# Substitutions in a minibinder against the antirestriction protein ArdA

The target was ArdA from a Rhodocyclaceae bacterium: MKGDTEIDNSADTIDSRDIIDRIEYLRNEEGGDQFTDEEAAELAALTALAEEAEGYCDDWQYGATLIRESYFEDYAQEMASDIGAINNDYGWPLNCIDWEQAARELKQDYTSFDFDGVTYYGR

The starting binder had 70 residues: GLSREERILRKIEKVDAMWDRVEAKRRAAANAPDAGGLVGLIRIYQYERDLDQLRRVRRELEEELAEVRA

Computed backbone of the complex, before any changes:
Amino acid sequence: MKGDTEIDNSADTIDSRDIIDRIEYLRNEEGGDQFTDEEAAELAALTALAEEAEGYCDDWQYGATLIRESYFEDYAQEMASDIGAINNDYGWPLNCIDWEQAARELKQDYTSFDFDGVTYYGR
Amino acid sequence: GLSREERILRKIEKVDAMWDRVEAKRRAAANAPDAGGLVGLIRIYQYERDLDQLRRVRRELEEELAEVRA
Repeated sequence: MKGDTEIDNSADTIDSRDIIDRIEYLRNEEGGDQFTDEEAAELAALTALAEEAEGYCDDWQYGATLIRESYFEDYAQEMASDIGAINNDYGWPLNCIDWEQAARELKQDYTSFDFDGVTYYGR
Repeated sequence: GLSREERILRKIEKVDAMWDRVEAKRRAAANAPDAGGLVGLIRIYQYERDLDQLRRVRRELEEELAEVRA
């Protein structure tokens, strides 16, 4: 059950614990009759990602969140909602916030990583 | 090699070192000129969540240590 779900670069966010579990699962299946070329490519990509990211994400072993570049702005809005700075149905002036600028400022705490040609951010 | 108890104690030391680093970052974010702005508040919130996670991890390791010593 743990790690039996494929991880690719289409997800908006990826939990590092899921990556760790998937790598372990694939390593246990490696060399078996049912181990595919697609699984080998996935293992290689996830291993490369993990080796780079664990050096920059202090919480890698305990649950770091990798955020797809295309989703980072939405992620910032989710966090603003979590702290009560905005709500789901906000109007003027909150709908005038420059989220491109806010996301750019927040990204200063993040490091970018490549996952099969797609940029993800972790901290 | 290290005993299971010694390995757990080393993990606790690593968690405590991580705690110190994250707490220093939280204090720096709280003292920054932008601490009261939207992005500053998000930054502080993220560090607080990180510290909460480390506290949970440390508690789990302490429980493992108690089991080994029992």

The site on ArdA combined a nonpolar patch, including M79, A80, I83, W99 and L106, with the acidic residues D82, E105 and D109. Target loops supplied D58, D59, Y62, Y110 and R123. The binder's second helix made most of the contacts, while its first helix met ArdA around D58 and Y62.

All structures and binding outcomes here were computed predictions, and none was measured in an assay. Each design was built from and compared with the best so far, called the reference, which was initially the starting binder.

## Design 1: V39M

Given V39M in helix 2, the model expected diminished binding. The valine had rested against target A102, E105 and L106, whereas methionine kept only E105 and L106. Binder L38 also lost target I97. A compact, branched side chain may have fitted this helical surface better than a long, flexible one.

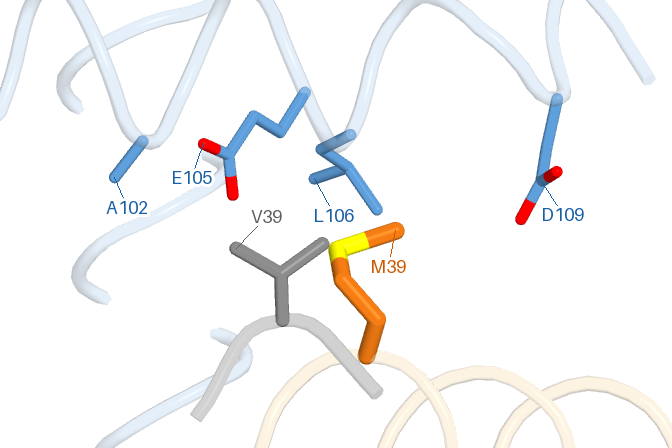
Binder V39M, with the old side chain in gray, the new one in orange, and target A102, E105, L106 and D109 in blue. Here and below, any dashes link polar atoms that lie close in one sampled model; the text follows the consensus of the predictions, so the two can differ.

## Design 2: Q46D

According to the model, Q46D in helix 2 likely weakened binding. Glutamine had touched target M79 and R123 and hydrogen-bonded to Y110. Aspartate kept these partners, adding a hydrogen bond to target Y75 and both a salt bridge and a backbone hydrogen bond with R123, although binder M18 lost target D58. The richer local contacts did not explain the setback.

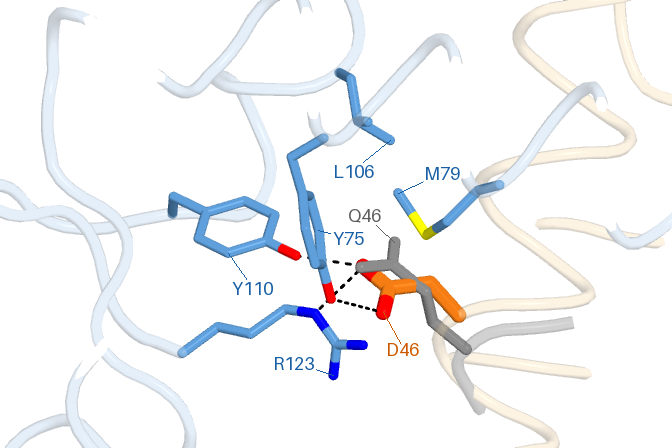
Binder Q46D among target Y75, M79, L106, Y110 and R123.

## Design 3: L38M and Y45N

With L38M and Y45N in helix 2, the design was expected to fall short of the reference. Binder position 38 exchanged target I97 for A80 while retaining W99. At position 45, tyrosine had covered target D82 and I83, but the smaller asparagine reached only I83. Losing the ring's broad surface was a plausible cost, though neither substitution was tested alone.

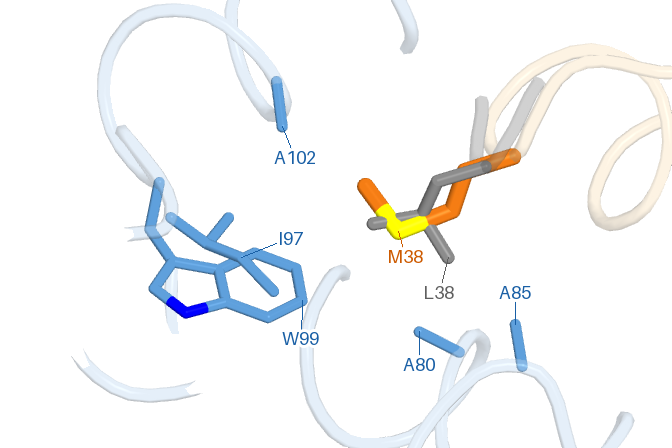
Binder L38M near target A80, A85, I97, W99 and A102.

## Design 4: Y47L

Y47L in helix 2 matched the reference in predicted binding and was not carried forward. Tyrosine had only grazed target D109 and R123, and leucine just brushed R123. This peripheral position apparently had little to lose.

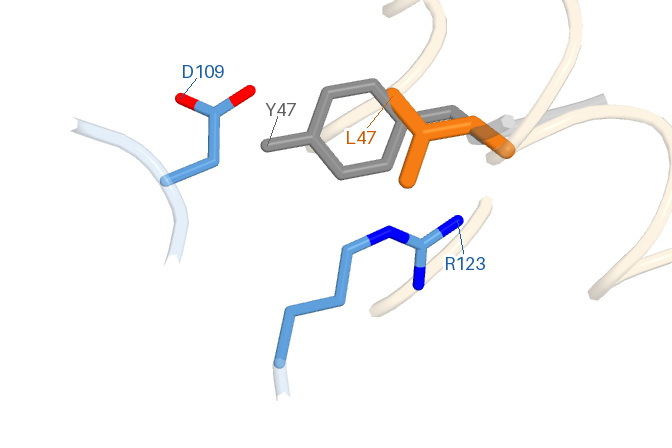
Binder Y47L beside target D109 and R123.

## Design 5: M18H

M18H in helix 1 was a probable improvement in modelled binding, and a large one. Histidine preserved methionine's contacts with target D58 and Y62 and added a hydrogen bond to D59. Unlike methionine, its side chain can donate such a bond to a carboxylate, which probably suited this acidic loop.

Elsewhere, binder Y45 gained target M79 and binder L54 gained target Y62, while binder R21 lost its salt bridge to target D58 and binder L38 left target I97. This design became the reference.

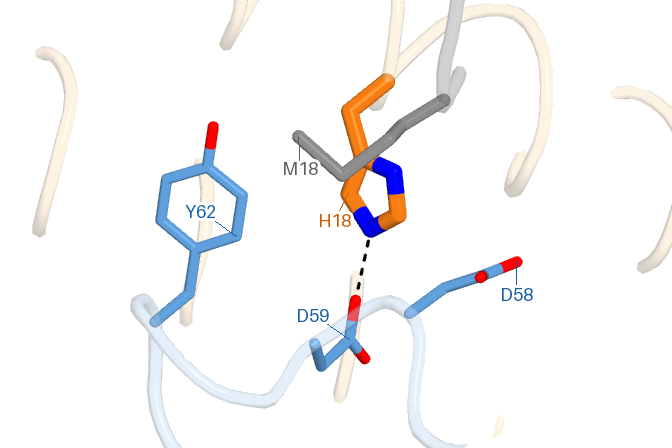
Binder M18H with target D58, D59 and Y62.

## Design 6: Q46M

Given Q46M in helix 2, the model expected weaker binding than with M18H alone. Methionine lay against target Y110 and R123 but gave up glutamine's hydrogen bond to Y110 and its contact with M79. The two side chains are similar in size, so the loss suggested that a polar tip mattered here. A new hydrogen bond from binder Q53 to the target's G63 backbone did not compensate.

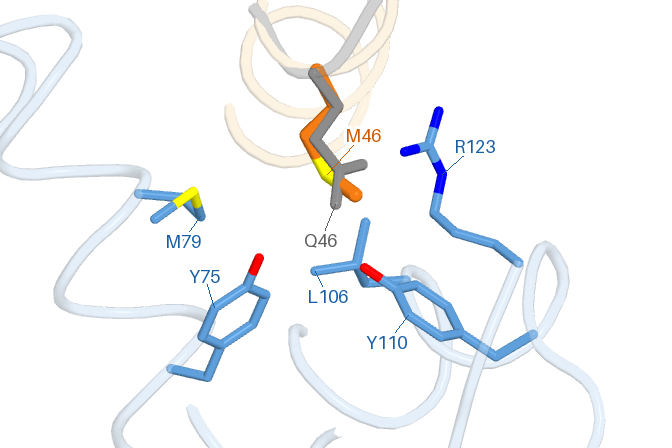
Binder Q46M among target Y75, M79, L106, Y110 and R123.

## Design 7: I42K

By the model's account, I42K in helix 2 likely weakened binding severely. Isoleucine had nestled among target M79, A80 and L106. Lysine lost A80 and formed a salt bridge with target D109. Its neighbours suffered too: binder L38 lost target W99, and binder V39 lost target A102 and E105. Putting a charge into this nonpolar patch probably cost much more than the salt bridge returned.

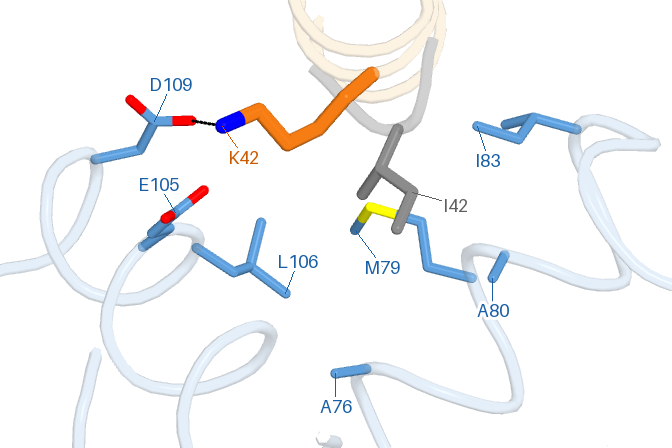
Binder I42K with target residues including M79, A80, L106 and D109.

## Design 8: Y47F and R49M

With Y47F and R49M in helix 2, the design was expected to bind about as well as the reference. Phenylalanine skimmed target R123 as tyrosine had. Binder R49 had only a marginal contact with target D82, and methionine found no lasting partner. Neither the hydroxyl nor the charge seemed important, and the reference stayed unchanged.

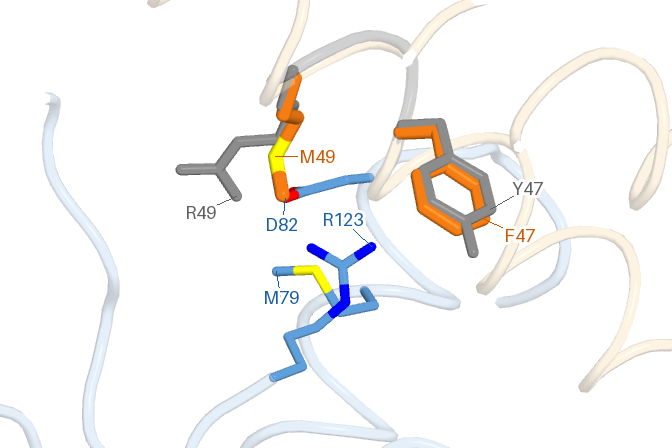
Binder Y47F and R49M near target M79, D82 and R123.

## Design 9: K14S and Y45K

The pair K14S in helix 1 and Y45K in helix 2 underperformed the reference in predicted binding. Binder position 14 stayed at the fringe of target Y62. Lysine at 45 retained target M79 and I83 but lost tyrosine's packing and hydrogen bond with D82, which instead formed a salt bridge with binder R49. Removing the tyrosine seemed the likelier cause, although the pairing left this unproven.

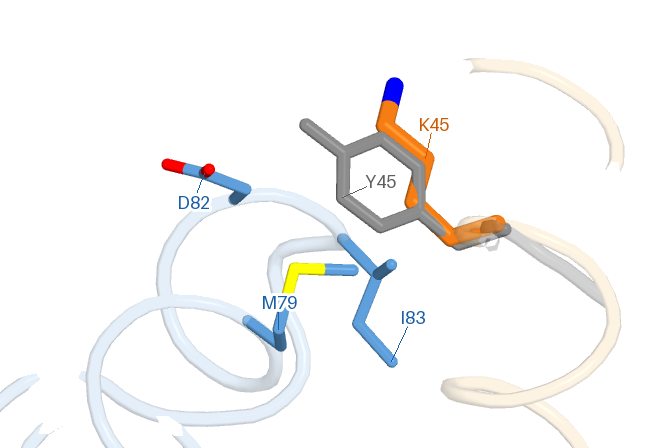
Binder Y45K beside target M79, D82 and I83.

## Design 10: R43Y and L54W

R43Y with L54W, both in helix 2, was a probable impairment in the model. Tyrosine at 43 replaced arginine's salt bridge to target D109 with a hydrogen bond to the E105 backbone, and lay against L106 and D109. Tryptophan at 54 spread beyond leucine's partner, target Y62, onto D58 and D59.

Meanwhile, binder H18 lost its hydrogen bond to target D59, and both it and binder V15 lost target Y62. Crowding by tryptophan, the missing salt bridge, or both could have been responsible.

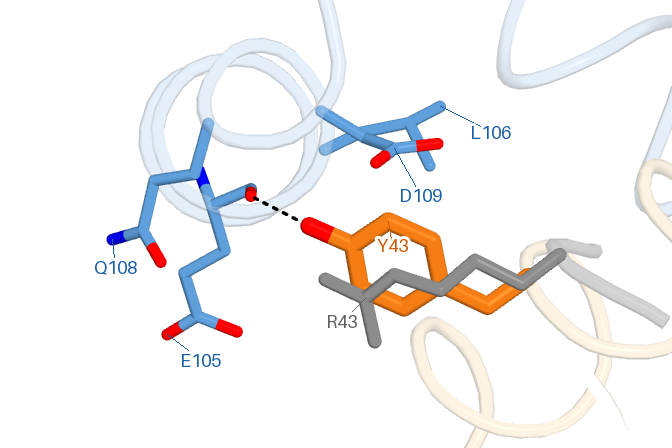
Binder R43Y with target E105, L106, Q108 and D109.

## Design 11: H18A

Given H18A in helix 1, the model expected reduced binding. Alanine scarcely reached target D58 and Y62 and lacked histidine's hydrogen bond to D59. Binder R21 recovered its salt bridge to target D58 without making up the difference. Histidine thus appeared to contribute interactions of its own, beyond simply removing methionine.

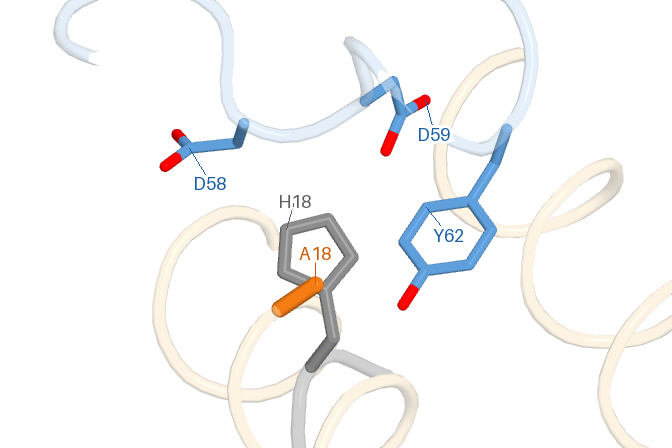
Binder H18A near target D58, D59 and Y62.

## Design 12: V15H and R27D

The model indicated that V15H and R27D in helix 1 likely had little effect on binding. Histidine leaned on target Y62 as valine had, and binder position 27 had no stable target partner with either charge. A salt bridge appeared between binder E60 and target R17 without evident benefit. Neither substitution was kept.

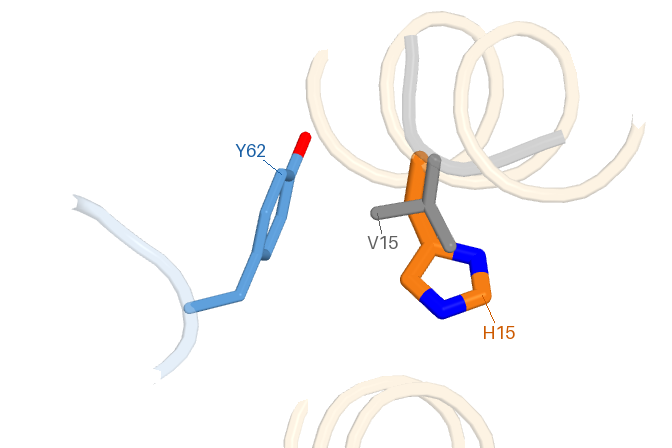
Binder V15H beside target Y62.

## Design 13: H18N

With H18N in helix 1, the design was expected roughly to equal the reference. Asparagine preserved the hydrogen bond to target D59 and the contact with Y62, and also bonded to the D58 backbone. Since histidine and asparagine both fared better than methionine or alanine, hydrogen bonding to this loop seemed to matter more than having a ring. The reference retained H18.

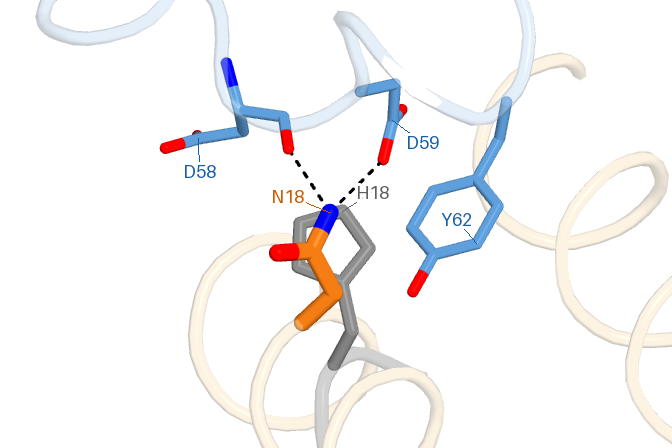
Binder H18N with target D58, D59 and Y62.

## Design 14: Q46E and D50N

Together, Q46E and D50N in helix 2 outperformed the reference in predicted binding. Glutamate at 46 kept the hydrogen bond to target Y110, added one to Y75 and formed a salt bridge with R123, though it left M79 and lay near the like-charged D109. Asparagine at 50 traded aspartate's salt bridge to target R123 for a hydrogen bond and touched D59 without charge repulsion.

In effect, the negative charge moved a helical turn, away from target D59 but still beside R123. Glutamate's extra length may have allowed a better geometry than aspartate had at 46, although the backgrounds differed. Both substitutions joined M18H in the new reference.

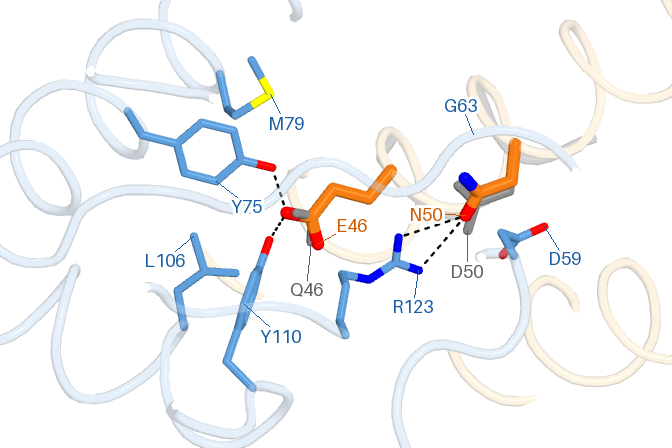
Binder Q46E and D50N with target residues including D59, Y75, Y110 and R123.

## Design 15: E46R

E46R in helix 2 was a probable impairment of modelled binding, by a wide margin. Arginine still hydrogen-bonded to target Y75 and gained M79, but lost the bond to Y110 and the salt bridge with R123. It placed a positive charge beside that target arginine, and turning attraction into repulsion probably explained much of the decline.

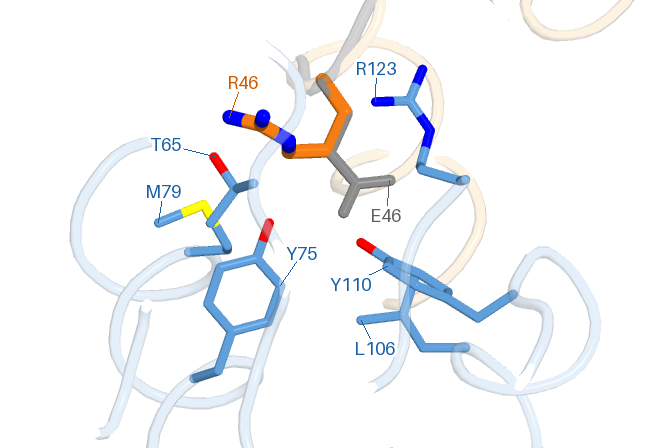
Binder E46R among target T65, Y75, M79, L106, Y110 and R123.

## Design 16: V15S and R49L

Given V15S in helix 1 and R49L in helix 2, the model expected essentially unaltered binding. Serine reduced valine's contact with target Y62 to a light touch. Arginine had brushed target M79 and D82, and leucine brushed only M79. Both binder positions again seemed tolerant, and neither substitution was adopted.

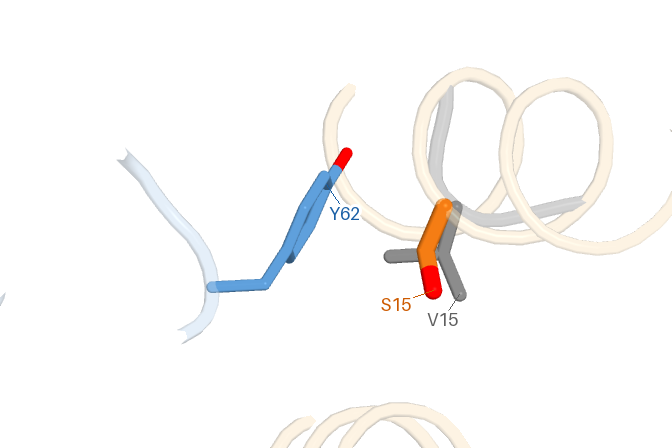
Binder V15S beside target Y62.

## Design 17: R21K and N50D

According to the model, R21K in helix 1 and N50D in helix 2 likely left binding about the same. Neither residue at 21 held a steady target contact. Aspartate at 50 restored both the salt bridge to target R123 and the like-charge approach to D59, effects that may have cancelled. This hinted that Q46E drove the gain in design 14, though R21K prevented a clean comparison. The reference was retained.

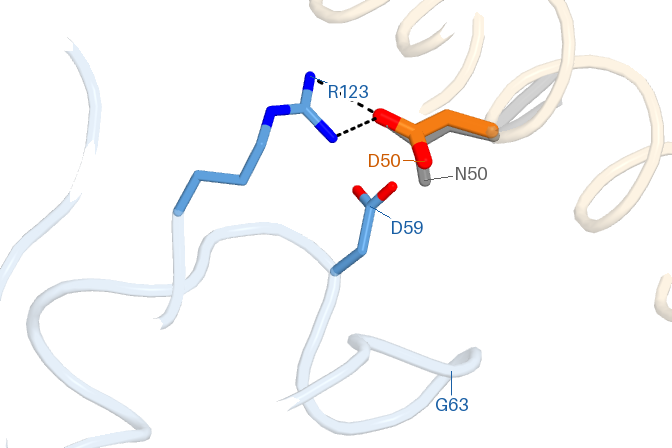
Binder N50D near target D59, G63 and R123.

## The final design

The best was design 14, carrying M18H, Q46E and D50N: GLSREERILRKIEKVDAHWDRVEAKRRAAANAPDAGGLVGLIRIYEYERNLDQLRRVRRELEEELAEVRA

It was predicted to bind far better than the starting binder, and its interface was modelled with confidence.

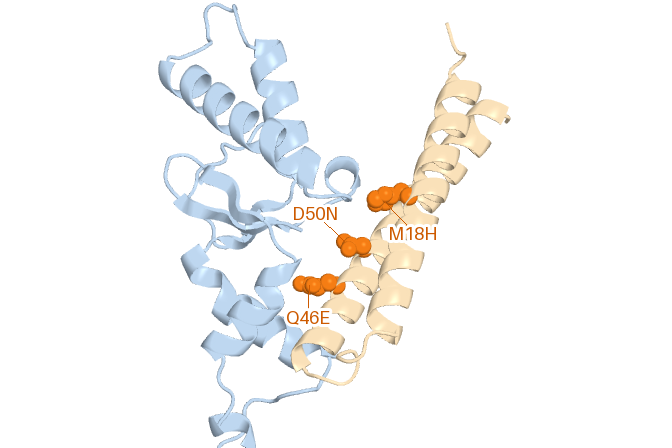
The whole final complex, with ArdA in pale blue, the binder in pale orange and the side chains that differ from the start as orange spheres.

## What ArdA wanted from a binder

The predictions favored nonpolar binder residues L38, V39 and I42 against the target patch around M79, A80, W99 and L106. Beside them, the favored designs kept an aromatic Y45 over target D82 and I83 and a positive R43 opposite target D109, although positions 38, 43 and 45 were changed only in pairs.

On the polar side, the predictions favored a hydrogen-bond donor, histidine or asparagine, at binder position 18 facing target D59. They also favored glutamate at 46, reaching target Y75, Y110 and R123, with either asparagine or aspartate at binder position 50. Binder positions 15, 21, 27, 47 and 49 tolerated the substitutions tried.

The predictions argued most strongly against a positive charge at binder position 42 or 46. They also disfavored methionine at 39, aspartate or methionine at 46, methionine or alanine at 18, and possibly a bulky residue at 54. Extra contacts alone did not ensure better predicted binding: a side chain's length, charge and effect on its neighbours all appeared to matter.